# A minibinder interface on Bacillales threonine dehydratase

The target was threonine dehydratase from Bacillales, possibly a single domain of it: MEYSLLAYDSAYPCEVTIDEDNGRYMIRKADTSGEVFNEPMELIKWVKSNWSQEDFRDPEAFENFMQEIENYGK

The starting design was an 88-residue minibinder: GKLEELYNYLKKLGIEKYRLRIYVTQYTDESRPREENQYYVDFYLEQMEKVMKYFFSRGIPVSISWKNVYRPYNDKESGVIKIQVIPQ

Structure prediction before any mutation:
């Protein structure tokens, strides 16, 4: 699963890749910095601590994204 | 290889329950196009994926943080990799 979320102050999206079969949960920020985790709860915690819907041009897309990734933590 | 040596070294020290946190810093400057920075990040991530697979298959979680540090120039240091062993 791959997600693309565009923040107000950036020309480039943040990208999230979820590869459950390989245990790879990756975040790539607009400046190409990022995180890779082995477990979905680490990804979920990171997003909750670092992003909010107000950061993004499409807040509804962010809410849908949050709902989807929390299902991987179940 | 070097991954096996690290793994065996930690076992020799009696460290059996742990996770790894890897920090990758890439030094770059404003003149480097974003596409080029992305190419080098992908290269580092490919190498770190091998580390993740090696340790994860042996029951040891790995997480990676990487960042670009922008400077006008860096004399001879293209990047730094730091590995933290975190006891569980």

The site comprised target strands and loops, mainly from Asn22 to Asn38. The binder's second strand paired with the target backbone at Gly34 and Val36, while its second helix lay across target Tyr12, Met26 and Arg28. All structures and binding effects here are model predictions, and experiments might show otherwise.

## The second helix and the paired strand

Relative to the starting parent, mutating leucine 45 to glutamine and tryptophan 66 to histidine gave an equivalent predicted binder. On the helix, Gln45 still touched target Met26. On the strand, His66 kept the backbone bond to target Gly34 but lost tryptophan's broad packing. New contacts, including binder Val41 against target Thr32, may have compensated.

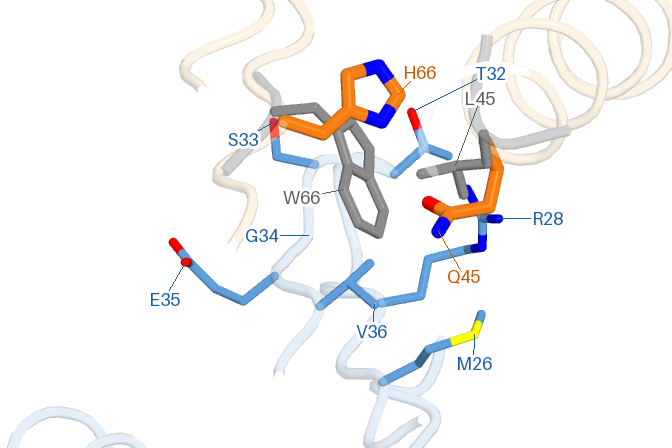
Leucine 45 to glutamine and tryptophan 66 to histidine near target Met26 and Gly34, with old side chains gray, new ones orange and target residues blue. Dashes in these pictures mark polar contacts in a single prediction; the text counts only contacts that most of the models share.

For the glutamine 38 to asparagine variant, predicted binding persisted about unchanged. The shorter helix residue only grazed target Arg28 and Thr32, suggesting that glutamine's packing against Arg28 was dispensable. The starting design remained the parent.

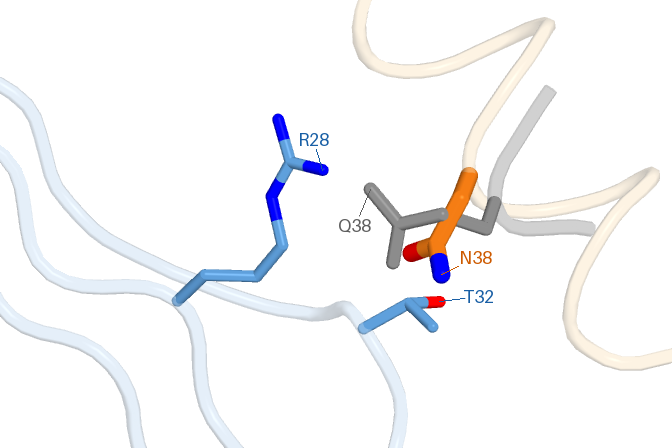
Glutamine 38 to asparagine beside target Arg28 and Thr32.

The variant with methionine 52 to arginine and serine 65 to leucine was predicted to bind better and became the parent. Helix residue 52 exchanged packing on target Val36, Phe37 and Asn38 for hydrogen bonds to the target backbone at Asn22 and Gly23. Arginine's long, hydrogen-donating side chain suits exposed carbonyls, which perhaps offset the like charge of nearby target Arg24. On the strand, Leu65 replaced a hydrogen bond to target Glu35 with packing, and binder Arg21 lost its salt bridge to that glutamate.

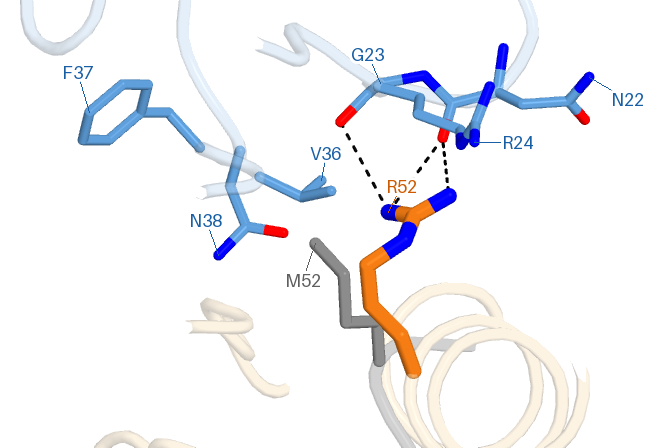
Methionine 52 to arginine near target Asn22, Gly23, Arg24 and Asn38.

With glutamine 38 to methionine and tryptophan 66 to asparagine, modelled binding was greatly diminished. Met38 touched target Tyr12 and Thr32, but Asn66 retained only the backbone bond to target Gly34, and binder Arg34 lost its contacts with target Ala30 and Thr32. Removing the ring was a plausible cause, although neither mutation was isolated.

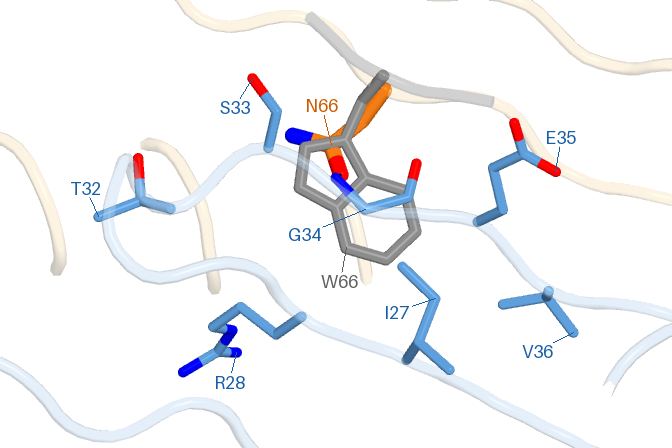
Tryptophan 66 to asparagine beside target Thr32 through Val36.

Relative to the parent, leucine 45 to alanine with glutamate 49 to arginine made a far poorer predicted binder. No reliable placement emerged. Leu45 had barely reached the target, whereas Glu49 had formed a salt bridge with target Arg24, so the charge reversal may have introduced repulsion.

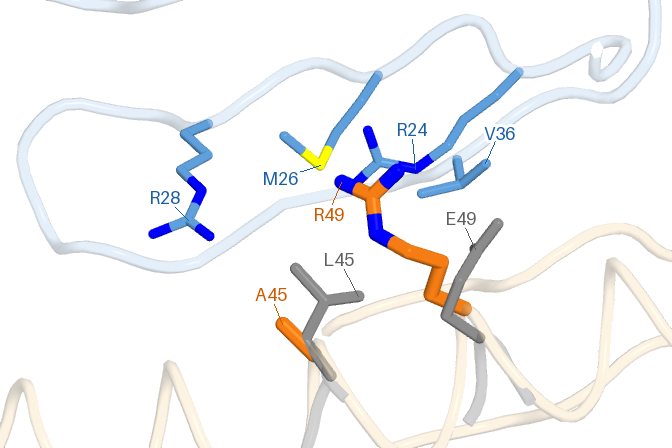
Leucine 45 to alanine and glutamate 49 to arginine, overlaid on the parent's pose near target Arg24 and Met26.

For the variant with arginine 52 to serine and phenylalanine 56 to threonine, predicted binding deteriorated sharply, and the complex was uncertain. Both original helix residues had engaged target Asn22 and Gly23, by hydrogen bonding and packing respectively. The shorter replacements probably could not reach them.

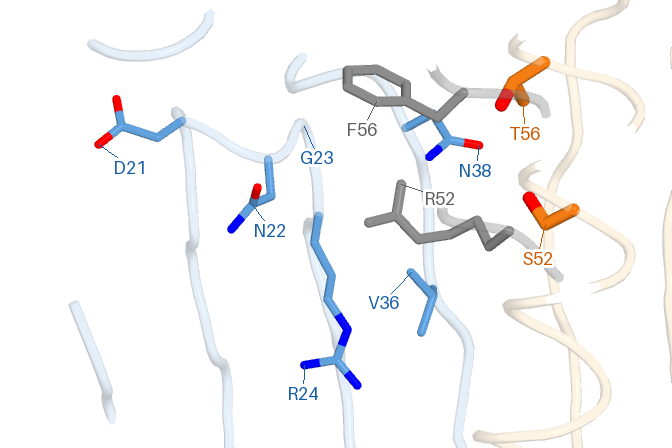
Arginine 52 to serine and phenylalanine 56 to threonine near target Asn22, Gly23 and Arg24.

## Outlying positions and the helix–strand face

The variant with arginine 58 to lysine and proline 87 to lysine was predicted to bind better, and both mutations were carried forward. Neither position, on the second helix and third strand respectively, made steady target contact before or after. Binder Asn68 lost a backbone hydrogen bond to target Ser33, so the contacts did not explain the gain.

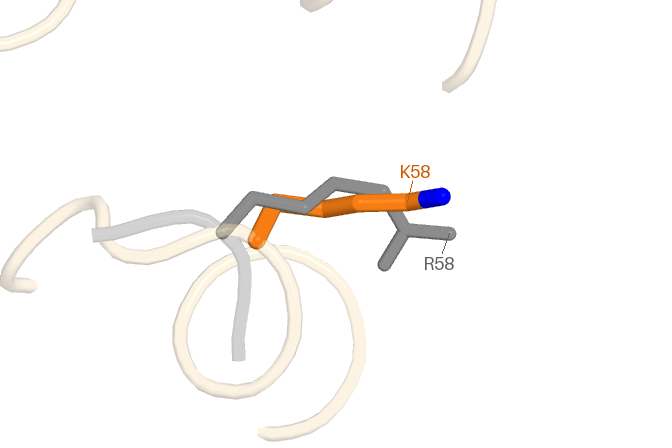
Arginine 58 to lysine, with no target residue close enough to draw.

With arginine 34 to threonine and arginine 52 to tyrosine, computed binding was greatly diminished, leaving no dependable pose. In the parent, Arg34 had rested against target Tyr12 and Thr32 and bonded to the Ala30 backbone. Contacts at both ends of the helix were therefore at stake together.

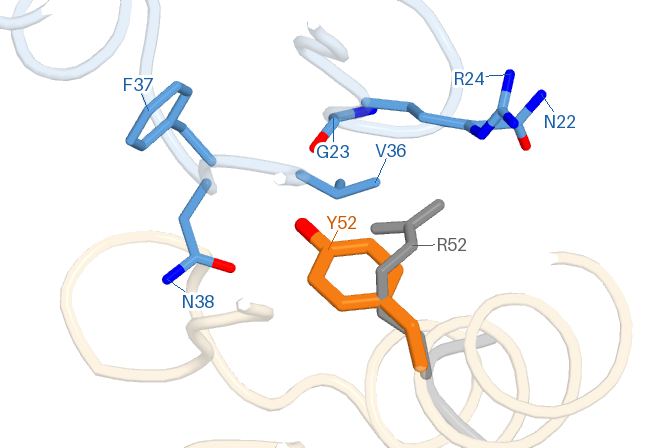
Arginine 52 to tyrosine, overlaid on the parent's pose near target Asn22 and Gly23.

Relative to the parent, isoleucine 64 to alanine made a far poorer predicted binder that could not be placed confidently. Ile64 had both paired with the backbone of target Val36 and packed against it. Alanine can make the same backbone bond, which pointed to lost hydrophobic packing or its weaker preference for strands.

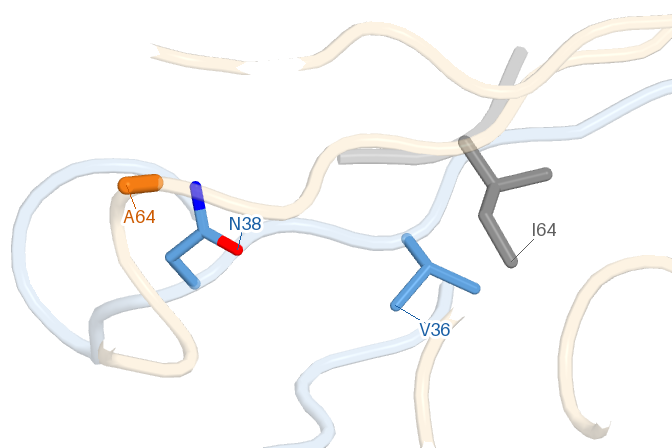
Isoleucine 64 to alanine, overlaid on the parent's pose beside target Val36 and Asn38.

For the variant with leucine 45 to phenylalanine and serine 63 to alanine, predicted binding deteriorated. Phe45 gained packing against target Met26 and Val36, and strand position 63 remained marginal, but binder Arg34 lost contact with target Thr32. The larger ring may have nudged the helix.

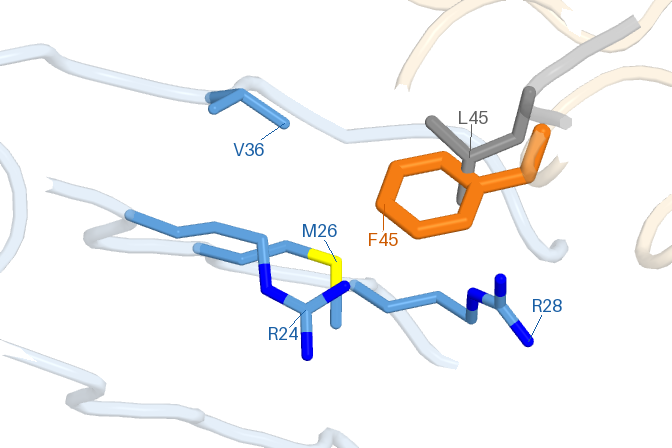
Leucine 45 to phenylalanine near target Met26 and Val36.

The variant with aspartate 42 to tryptophan and isoleucine 64 to methionine was predicted to bind far worse, with no settled pose. It removed the helix's salt bridge to target Arg28 and replaced the branched side chain on target Val36 with a flexible one. Either could have been responsible.

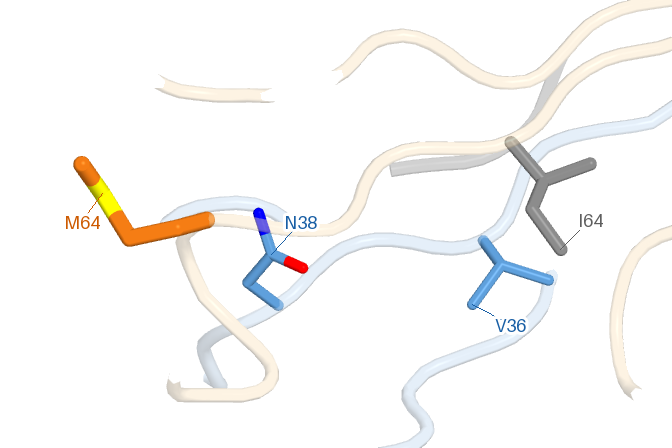
Isoleucine 64 to methionine, overlaid on the parent's pose beside target Val36 and Asn38.

With arginine 34 to histidine and arginine 52 to phenylalanine, expected binding was greatly diminished and placement was unreliable. Both arginines had hydrogen-bonded to the target backbone. Histidine has less reach, and phenylalanine's side chain cannot donate such bonds.

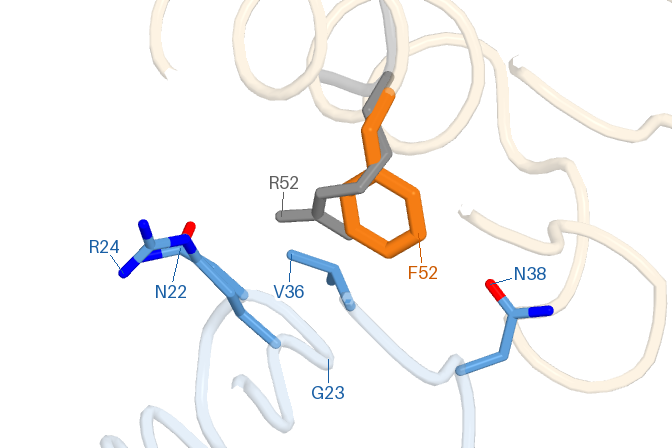
Arginine 52 to phenylalanine, overlaid on the parent's pose near target Asn22 and Gly23.

Relative to the parent, arginine 52 to tyrosine alone made a far poorer predicted binder, again without a trustworthy pose. This mutation thus sufficed even with binder Arg34 intact. A rigid phenol apparently could not reproduce arginine's bonds to target Asn22 and Gly23.

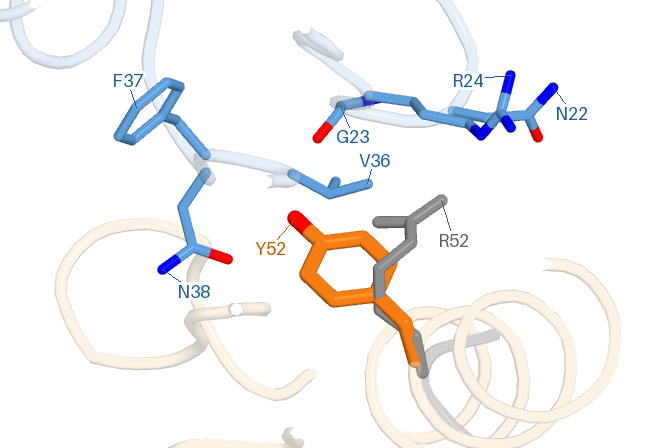
Arginine 52 to tyrosine, overlaid on the parent's pose near target Asn22, Gly23 and Arg24.

## Around target Thr32 and Tyr12

For the tryptophan 66 to phenylalanine variant, predicted binding improved, and it became the parent. Phe66 gave up the hydrogen bond to target Thr32 and contact with Val36, kept the Gly34 pairing, and added packing on Arg28 and Thr32. Binder Arg21 regained its salt bridge to target Glu35, binder Gln38 again touched target Arg28, and binder Arg52 bonded to target Asn38. The smaller ring may have let the interface settle more closely.

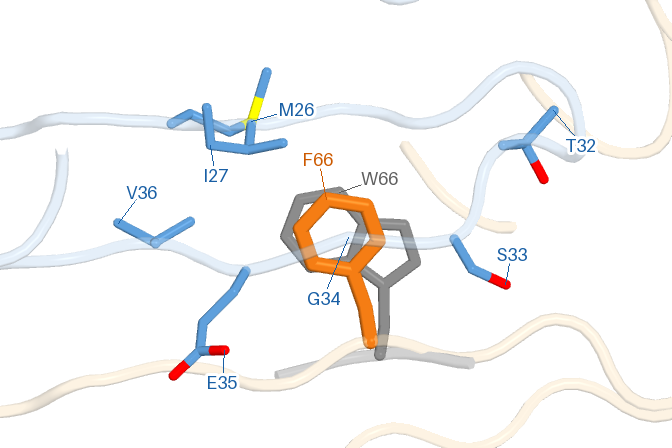
Tryptophan 66 to phenylalanine among target Met26, Thr32 and Gly34.

The glutamine 38 to phenylalanine variant was predicted to bind far worse. Phe38 touched target Arg28 and Thr32 as glutamine had, but binder Arg34 lost its Thr32 packing and binder Arg21 its salt bridge. Bulk may have disturbed the fit, though these changes hardly explained so large a drop.

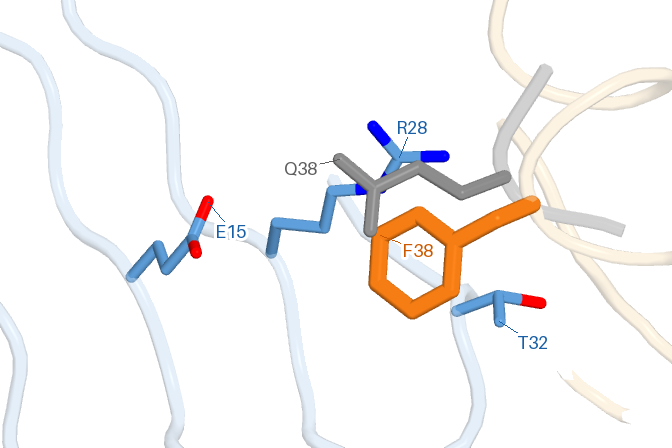
Glutamine 38 to phenylalanine near target Glu15, Arg28 and Thr32.

With arginine 34 to tryptophan and glutamate 35 to leucine on the binder helix, modelled binding was diminished. Trp34 preserved arginine's contacts, while Leu35 lost a glancing touch on target Tyr12. The cost may have been indirect, since binder Gln38 left target Arg28 and the binder's Arg21 salt bridge disappeared.

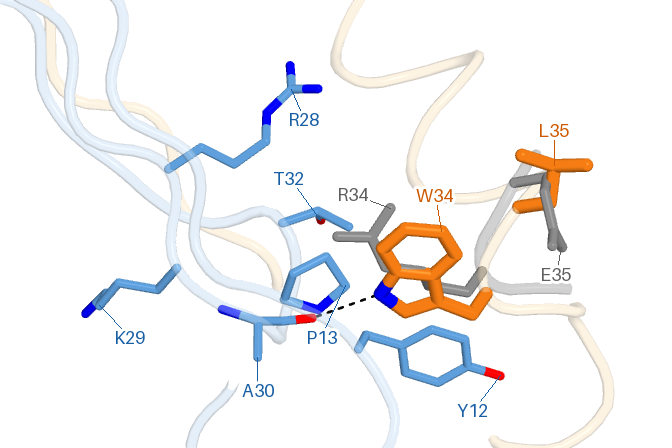
Arginine 34 to tryptophan and glutamate 35 to leucine near target Tyr12, Ala30 and Thr32.

## Around target Gly23 and Glu35

Relative to the parent, arginine 52 to methionine made a far poorer predicted binder with no reliable placement. Methionine could not supply the side-chain hydrogen bonds to target Asn22, Gly23 and Asn38. It had packed against the target in the starting design, so its effect apparently depended on the intervening mutations.

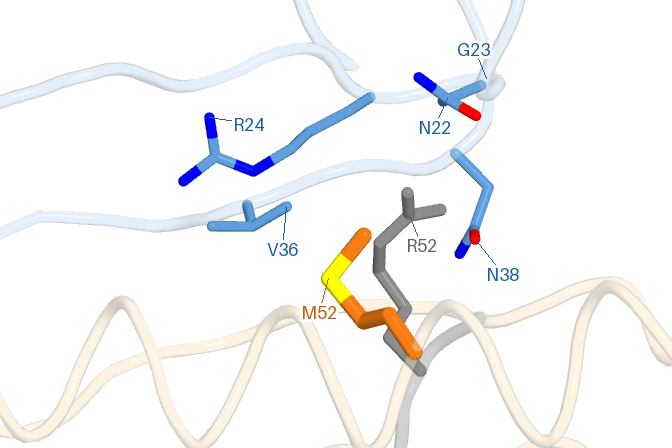
Arginine 52 to methionine, overlaid on the parent's pose near target Asn22, Gly23 and Asn38.

For the variant with glutamate 35 to phenylalanine and leucine 65 to isoleucine, predicted binding persisted about unchanged, and the parent was retained. Binder Phe35 made no steady contact, and Ile65 lay against target Glu35 as leucine had. Binder Arg21 lost its salt bridge without evident cost.

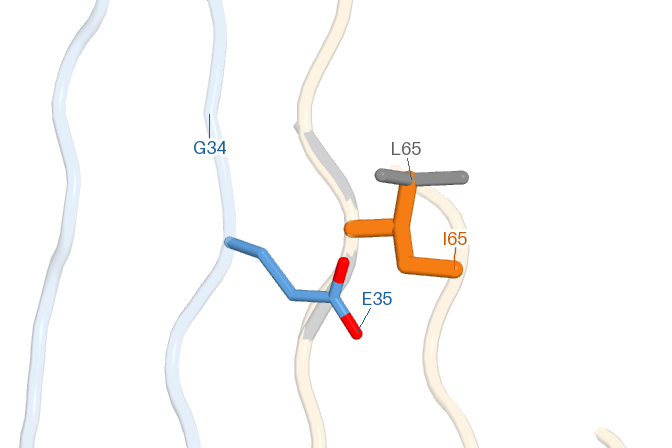
Leucine 65 to isoleucine beside target Gly34 and Glu35.

The variant with arginine 21 to lysine and arginine 52 to lysine was predicted to bind far worse, and its pose was uncertain. Both charges were conserved, so charge alone was insufficient. Because the bridge from first-strand Arg21 to target Glu35 had seemed dispensable, losing the hydrogen-bond geometry of Arg52 was the likelier, though unproven, cause.

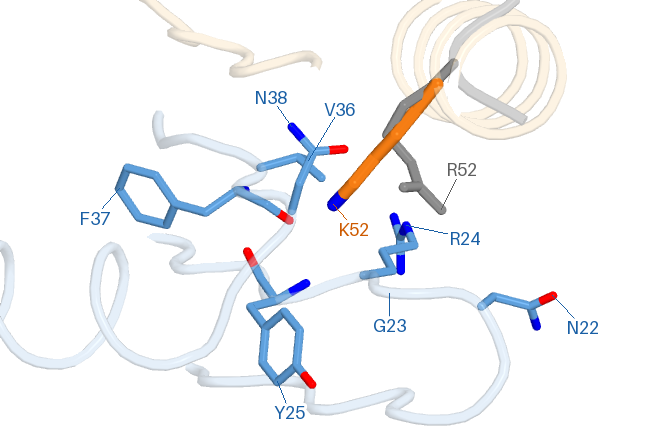
Arginine 52 to lysine, overlaid on the parent's pose near target Asn22, Gly23 and Asn38.

## The whole interface

The best design carried methionine 52 to arginine, arginine 58 to lysine, serine 65 to leucine, tryptophan 66 to phenylalanine and proline 87 to lysine. It was predicted to bind far better than the start, with a confidently modelled interface.

Its sequence was: GKLEELYNYLKKLGIEKYRLRIYVTQYTDESRPREENQYYVDFYLEQMEKVRKYFFSKGIPVSILFKNVYRPYNDKESGVIKIQVIKQ

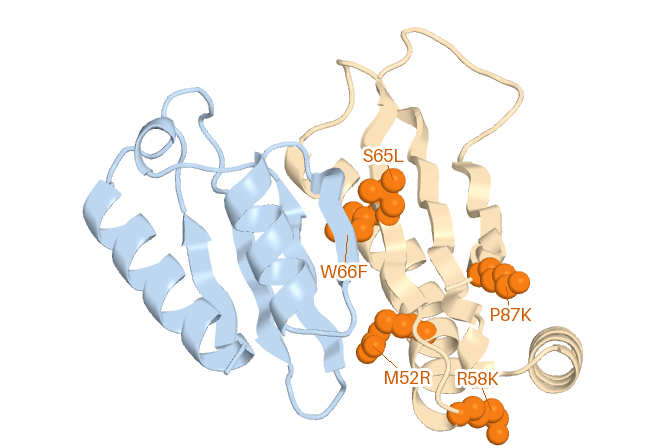
The final complex, with the target pale blue, the binder pale orange and side chains that differ from the start as orange spheres.

The predictions favored a binder strand paired with target Gly34 and Val36, carrying isoleucine at 64 and an aromatic ring at 66, where phenylalanine surpassed tryptophan. Either leucine or isoleucine appeared to suit 65. On the helix, the clearest preference was arginine at 52, bonding to the target backbone at Asn22 and Gly23. Binder Arg34, Phe56 and the acids Asp42 and Glu49, opposite target Arg28 and Arg24 respectively, also seemed worth keeping, as did Lys58 and Lys87, although all were tested only in paired mutations.

The predictions disfavored alanine at binder position 64, tyrosine or methionine in place of Arg52, and phenylalanine at 38, where a modest polar amide served better. More tentatively, they argued against a bulky ring at 45 and a positive charge at 49.